The target is a YolD-like family protein from Bacillales, possibly a single domain of it. Its binding site spans helices, strands and loops, mixing hydrophobic side chains with charged ones.

Target sequence: MTIRDRGKVKWQFAFGMPELIKAQRDLWRDSERVEKPLLDVYELEEFDQRIAYAMAYKLTVRLSVWSDGFTTEITGAVNRVDPITHELRIEVRPGEYERVAFEDVCAVTVVD

Starting design, a helical minibinder of 66 residues: MSEEEERREAIIAAILLRLYLRWFMIQMRNGKLSDEDIEEFMRYMSYMASRYPREFEEIMRRFMGQ

The predicted pose of the binder on its target:
């Protein structure tokens, strides 16, 4: 027997509780979050070398970036470095830029 | 801030300063430095020298010695 088969009032109750559905969705998302990886000195120096190499030869970098419990990939050319804000500006497409906090980078790959 | 956190911050600052200097030299070699880029460079070097004096001095010594 579906909720629809029990009449209009039952469907209004089911659709009138979006907060319960949102809470379950948020619980599932929260359960998949990972803590920010803590990189050691060797990993940080490796990132330095790879980024420097990519800049020198105008190569594309692929960055794995942690944000709010999840990792995403950003791929492009290093367009600018900001040593004050600790940000890299990555040109992901011609004229389109993404700002990446260096402390959020958990992997660097040079696309050769 | 703990001693380990301070050391880590200094390592990251040194990395970013080195990357910025490499970026700046690339732009200079390619003729792509605007007057605004040069003014920004002067502000950034002044900030880094004040905030991270040991790292700045070491990096500039190596940079100028090459």
């Amino acid at each position: 027997m579906t909720i629809r088969d029990r009449g209009k009032v039952k469907w209004q109750f089911a659709f009138g509780m979006p907060e319960l559905i949102k809470a379950q969705r948020d619980l599932w998302r929260d359960s998949e979050r990972v803590e920010k990886p803590l990189l050691d000195v060797y990993e940080l120096e490796e990132f330095d070398q790879r980024i420097a190499y990519a800049m020198a030869y105008k190569l594309t970098v692929r960055l794995s970036v942690w944000s709010d419990g999840f990792t995403t990939e950003i791929t492009g050319a290093v367009n600018r470095v900001d040593p004050i804000t600790h940000e890299l500006r990555i040109e992901v497409r011609p004229g389109e830029y993404e700002r990446v906090a260096f402390e959020d980078v958990c992997a660097v790959t040079v696309v050769d | 801030m703990s001693e380990e956190e301070e050391r880590r911050e200094a390592i990251i600052a040194a990395i970013l300063l080195r990357l910025y200097l490499r970026w700046f030299m690339i732009q200079m070699r390619n003729g792509k430095l605007s007057d605004e880029d040069i003014e920004e460079f002067m502000r950034y070097m002044s900030y880094m020298a004040s905030r991270y004096p040991r790292e700045f001095e070491e990096i500039m010594r190596r940079f100028m010695g090459q």

All structures and binding effects here are computed predictions, not laboratory measurements. Each step mutates the reference, meaning the best design so far, and is compared with it. Mutated residues belong to the binder, and the partners they touch belong to the target.

Q: In the binder's first helix, L16 rests against the target's P83, H86 and F102, while L17 only grazes P83. What's the likely effect of L16V+L17P?

A: Likely a large loss in binding, so the starting design remains the reference. The variant cannot be placed reliably on the target. Proline probably disrupts the helix, though the shorter valine may contribute.

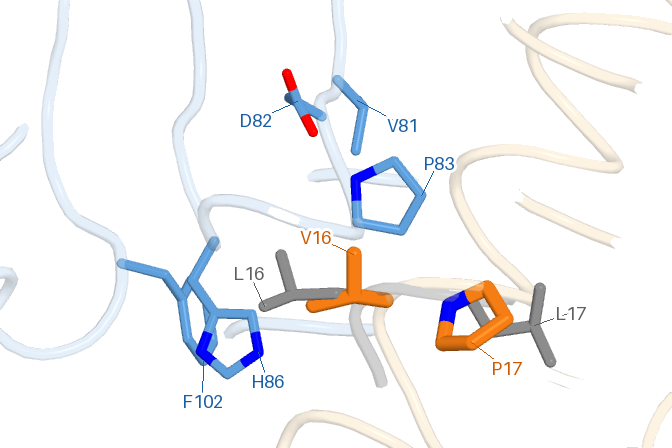
L16V+L17P laid onto the earlier design's pose, with old side chains gray, new ones orange, and target residues including P83, H86 and F102 blue. Only one of the repeated predictions is pictured each time, with dashes for its possible hydrogen bonds; some don't hold up in repeat predictions, and the text doesn't count them.

Q: L16 has those same partners, and N30 lightly brushes the target's K58. Does L16M+N30E strengthen, weaken or preserve binding?

A: Strengthens, by this prediction, and both mutations enter the reference. M16 lies against H86, E87 and F102, while E30 forms a salt bridge with K58. The flexible methionine, the new charge pair or both could be responsible.

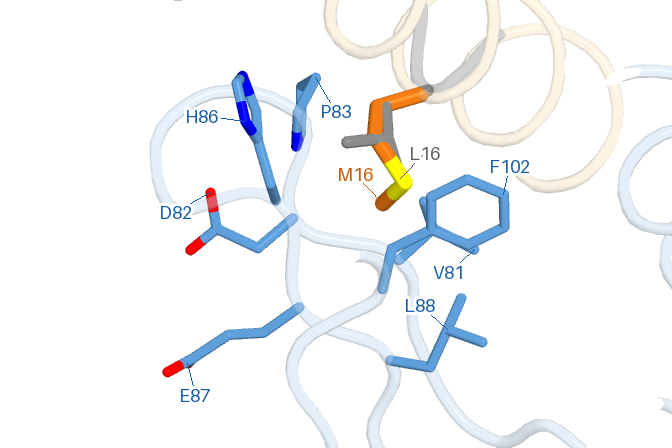
L16M among target residues including H86, E87 and F102.

Q: Midway along the first helix, I15 touches the target's L44, D48 and F102, and L19 nestles among D48, I51, A52, M55 and V81. Is I15N+L19V a better, worse or equivalent binder?

A: A far worse binder, as modelled. N15 retains only F102, and V19 gains F102 but loses M55 and V81. Making one side chain polar and shortening the other probably leaves this hydrophobic surface poorly covered.

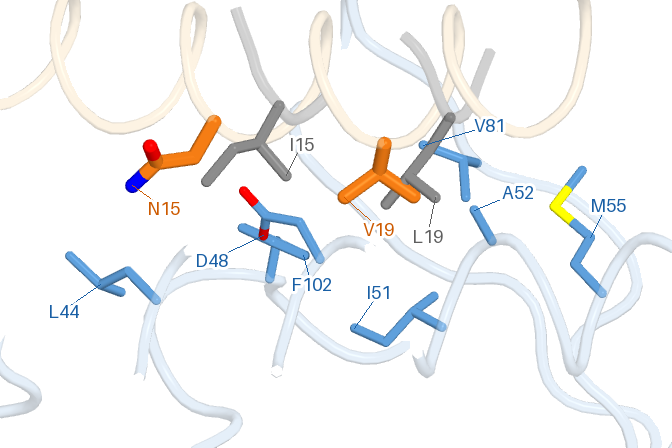
I15N+L19V with target residues including L44, M55, V81 and F102.

Q: M16 meets the target's H86, E87 and F102, and Y20 covers V81 and P83. How does M16F+Y20R affect binding strength?

A: Predicted strength decreases. F16 additionally reaches V81, P83 and L88. R20 hydrogen-bonds to the V81 backbone but sits near the target's positive R80. Charge repulsion or crowding by the rigid ring may outweigh the added contacts.

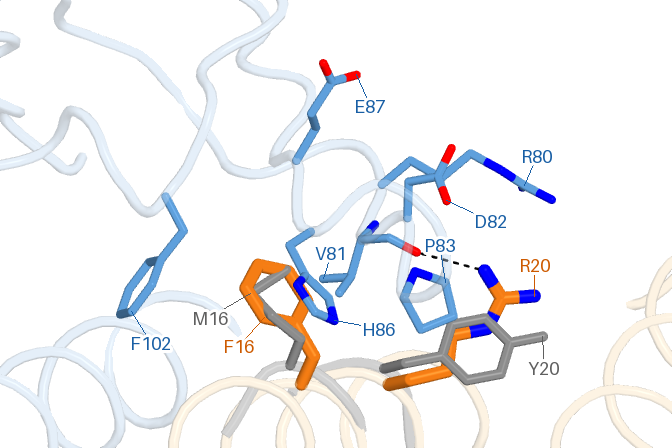
M16F+Y20R with target residues including R80, V81, P83 and H86.

Q: R8 hydrogen-bonds to the target's L39 backbone. W23 does the same at N79 while lying against M55, R80 and V81. Would you keep R8W+W23Y or drop it?

A: Drop it; binding is expected to suffer. W8 touches D40 and L44, Y23 keeps only R80 and V81, and both backbone hydrogen bonds disappear. The new packing apparently cannot replace what is lost.

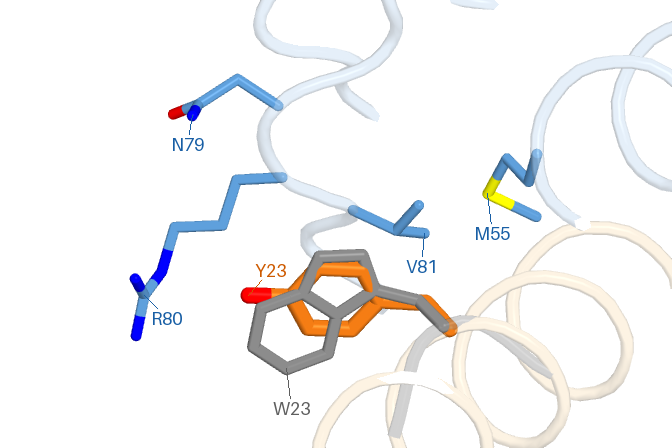
W23Y beside the target's M55, N79, R80 and V81.

Q: Neither E9 in the first helix nor D35 in the second has a lasting target contact. Which way does E9L+D35E shift affinity?

A: Upward; predicted affinity rises, and this variant becomes the reference. L9 settles against H86, and the binder's I12 picks up the target's F102, although the binder's R22 loses its salt bridge to D48. E35 has no partner, so extended hydrophobic packing is a plausible cause, but neither mutation is tested alone.

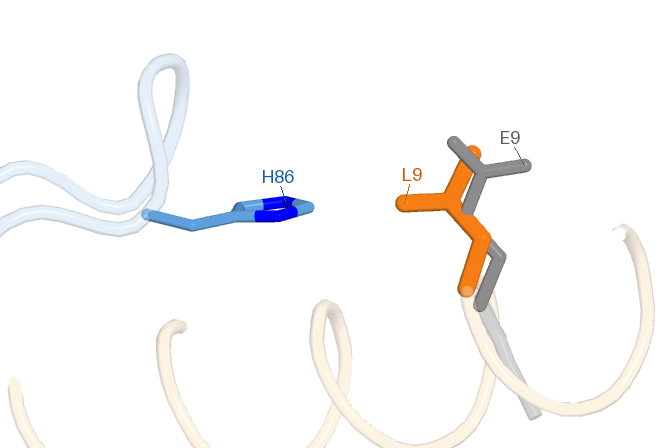
E9L beside the target's H86.

Q: R18 forms salt bridges with the target's E45 and D48, as E40 in the second helix does with R80. What's the likely effect of R18Q+E40R?

A: Likely a loss in binding. Q18 manages only a hydrogen bond to D48, and R40 puts a positive charge beside R80. Both mutations undo complementary charge pairs, which probably explains the decline.

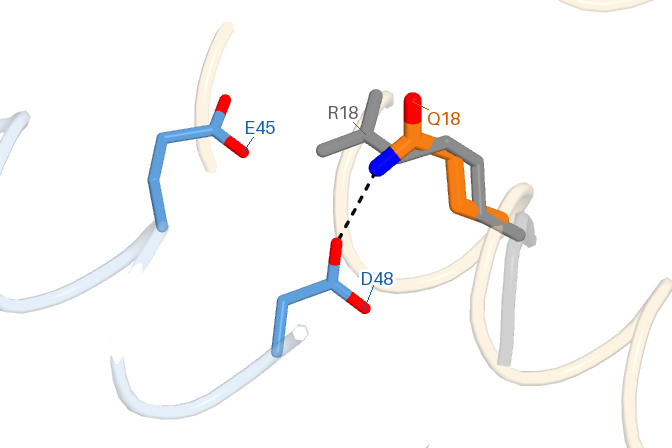
R18Q facing the target's E45 and D48.

Q: S34 in a loop and I38 in the second helix make no sustained contact with the target. What is your best estimate for S34T+I38L?

A: Binding is roughly preserved, by this estimate, and the reference stays. T34 and L38 are conservative replacements that also remain outside the interface.

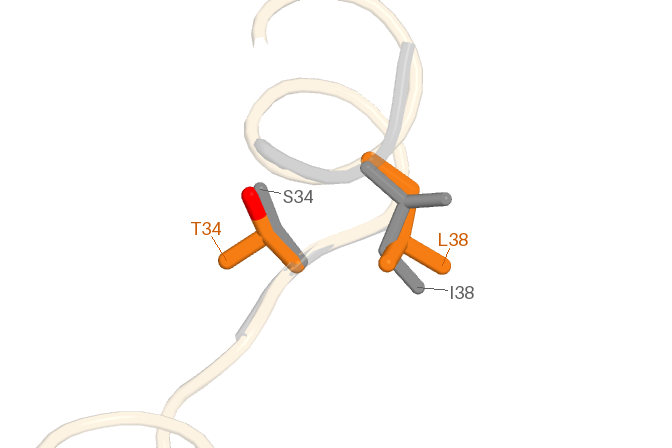
S34T+I38L, with no target residue near enough to draw.

Q: A13 in the first helix skims the target's H86, while M64 in the third lies off the interface. Is A13G+M64A better, worse or equivalent?

A: A worse binder, in the prediction. G13 still skims H86 and A64 has no partner, so contacts don't explain it. Glycine may loosen the helix, or losing methionine may weaken the binder's own packing.

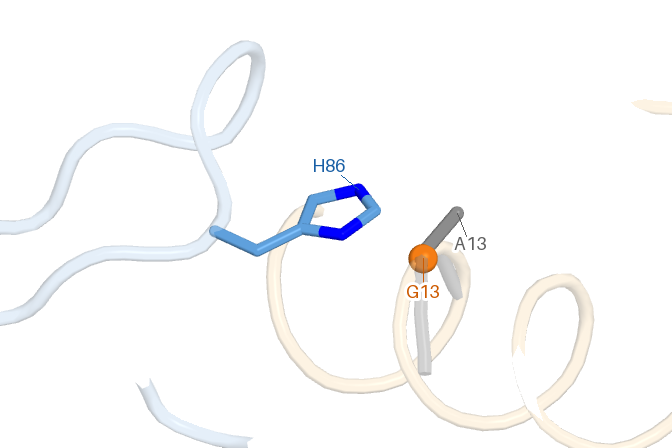
A13G near the target's H86.

Q: In the current reference, R8 touches the target's L38 and bonds to the L39 backbone, while Y20 covers V81 and P83. What is the impact of R8K+Y20W?

A: Computed binding strength decreases. K8 hardly reaches L39. W20 keeps tyrosine's partners, but the binder's neighboring W23 slips off V81. The lost hydrogen bond or the bulkier ring could be to blame.

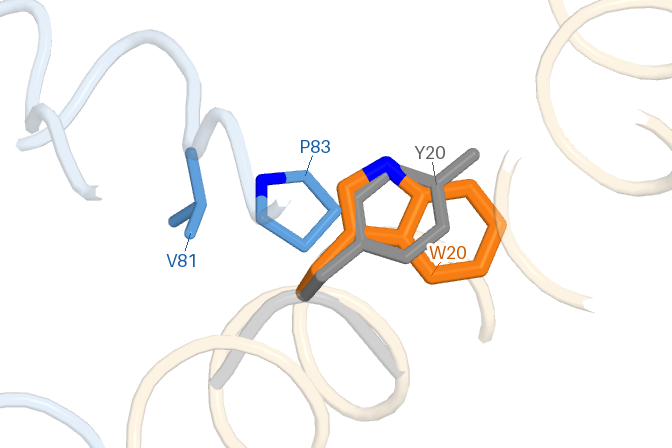
Y20W beside the target's V81 and P83.

Q: M16 now touches the target's P83, H86, E87 and F102, and R18 pairs with E45 and D48. Would you keep M16Q+R18K?

A: Drop it; predicted binding suffers badly. K18 preserves both salt bridges, whereas Q16 contacts only H86, with a hydrogen bond. This suggests that lost hydrophobic packing at position 16 matters, though a cost from lysine cannot be excluded.

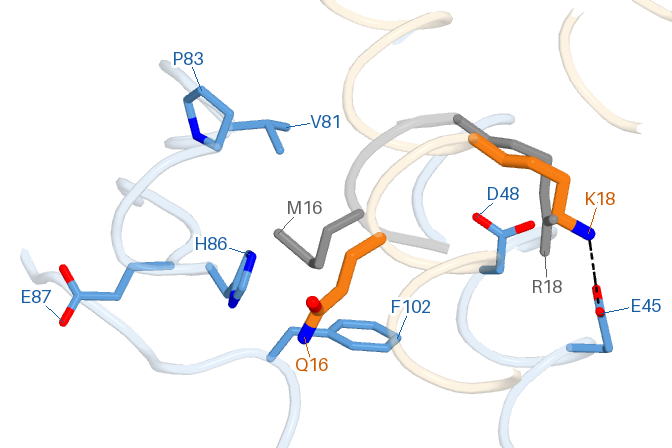
M16Q+R18K with target residues including E45, D48, H86 and F102.

Q: Neither the loop residue S34 nor I59 in the third helix steadily engages the target. In which direction does S34T+I59V move affinity?

A: Neither; predicted affinity is about unchanged, and the reference stands. T34 and V59 gain no partners, and the fold seems to tolerate both small changes.

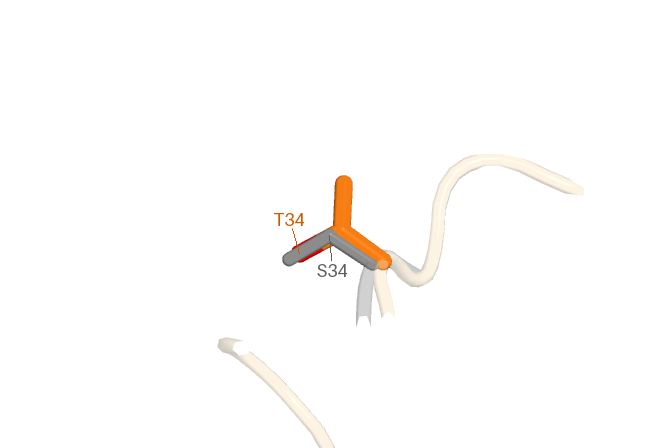
S34T, with no target residue within drawing range.

Q: E4 in the first helix and M42 in the second also lack regular target partners. What's the likely effect of E4A+M42R?

A: Likely no real change, so neither mutation is carried forward. The binder becomes more positive, but A4 and R42 stay off the interface, presumably where charge matters little.

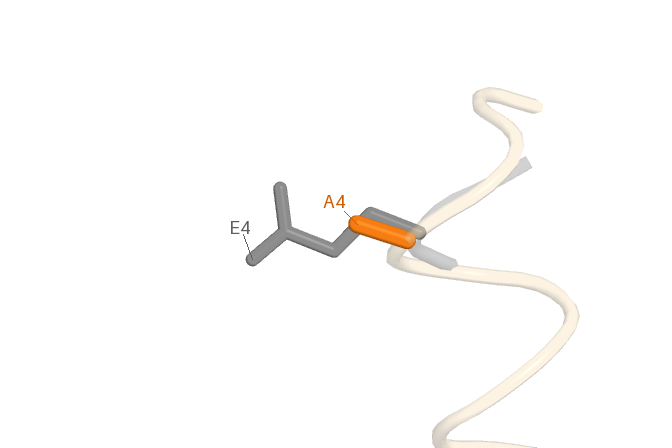
E4A, with no target residue close enough to show.

Q: M1 at the binder's tip has no settled contact, and Y20 rests on the target's V81 and P83. Does M1P+Y20H strengthen, weaken or preserve binding?

A: Weakens, by this prediction. P1 finds no partner. H20 keeps both contacts and adds a hydrogen bond to the V81 backbone, yet the binder's W23 loses V81. The smaller, more polar ring may cover this patch less well, though the contacts give no clear answer.

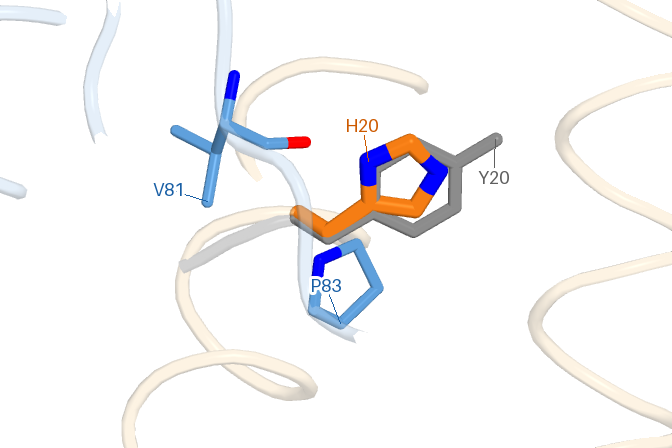
Y20H beside the target's V81 and P83.

Q: I12 leans on the target's H86 and F102, and A13 just brushes H86. Is I12V+A13N better, worse or equivalent?

A: A worse binder, as computed. V12 keeps H86 but trades F102 for E103, while N13 hydrogen-bonds to H86. That bond may not repay the lost hydrophobic contact, and both replacements are less inclined to form helices.

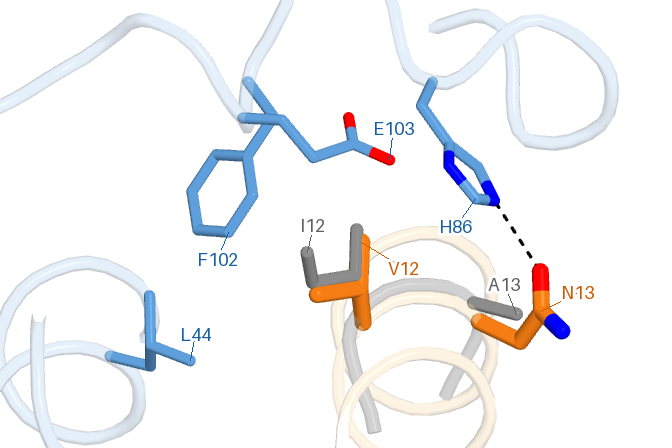
I12V+A13N with the target's L44, H86, F102 and E103.

Q: R18 bridges to the target's E45 and D48, while L19 fills the space among D48, I51, A52, M55 and V81. What does R18E+L19Q do to binding strength?

A: Predicted strength falls sharply. E18 loses both salt bridges, and Q19 hydrogen-bonds to D48 but gives up I51 and M55. An acid facing acids and an amide in a largely hydrophobic hollow are both plausible penalties.

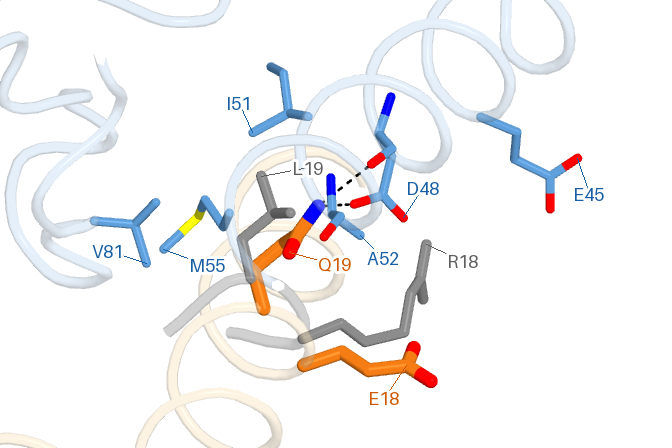
R18E+L19Q with target residues including E45, D48, I51 and M55.

Q: I15 contacts the target's L44, D48 and F102, and M16 contacts P83, H86, E87 and F102. Which way does I15V+M16W shift affinity?

A: Downward; affinity is expected to drop. V15 loses L44. W16 adds V81, L88 and a hydrogen bond to the D82 backbone, but the binder's I12 parts from H86 and F102, and its Y47 from I84. The large ring may displace its neighbors, and the shorter valine may also cost something.

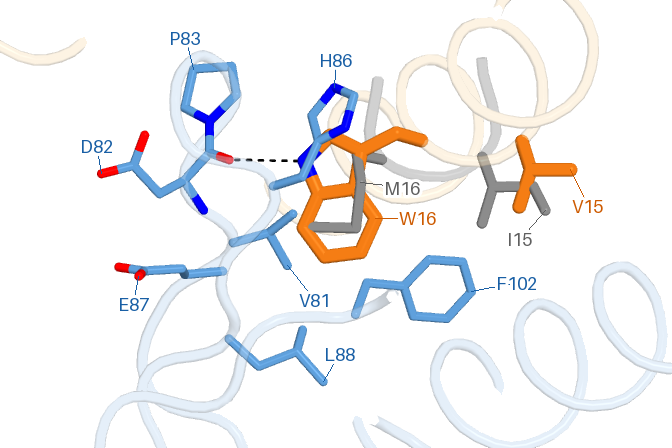
I15V+M16W with target residues including D82, H86, L88 and F102.

The best design overall carries L16M+N30E and E9L+D35E. It is predicted to bind far better than the start, with a confidently modelled interface.

Final sequence: MSEEEERRLAIIAAIMLRLYLRWFMIQMREGKLSEEDIEEFMRYMSYMASRYPREFEEIMRRFMGQ

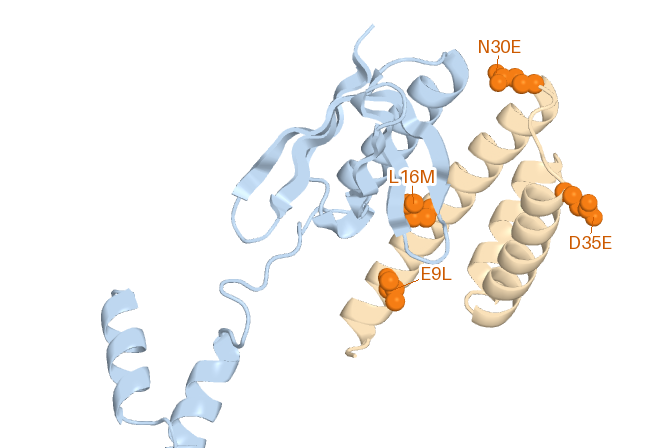
The final complex, with the target pale blue, the binder pale orange and side chains that differ from the start as orange spheres.

Because mutations come in pairs, preferences at single positions are inferences. The predictions favor an unbroken first helix with a hydrophobic face: L9 and I12 by the target's H86, I15 reaching L44 and F102, and L19 among I51, A52, M55 and V81. Position 16 seems best suited to flexible, nonpolar methionine. The binder's aromatic Y20 covers V81 and P83, its W23 combines packing with a bond to the N79 backbone, and its Y44 and Y47 rest on I84.

Around this core, the predictions favor matched charges: a positive binder residue at 18 for E45 and D48, and acids at 30 for K58 and at 37 and 40 for R80. Arginine at 8 holds the target's L39 backbone. The predictions disfavor proline or glycine within the first helix, shorter or polar residues in the hydrophobic face, and like charges across the interface. They also caution against large rings at 16, even when these add contacts.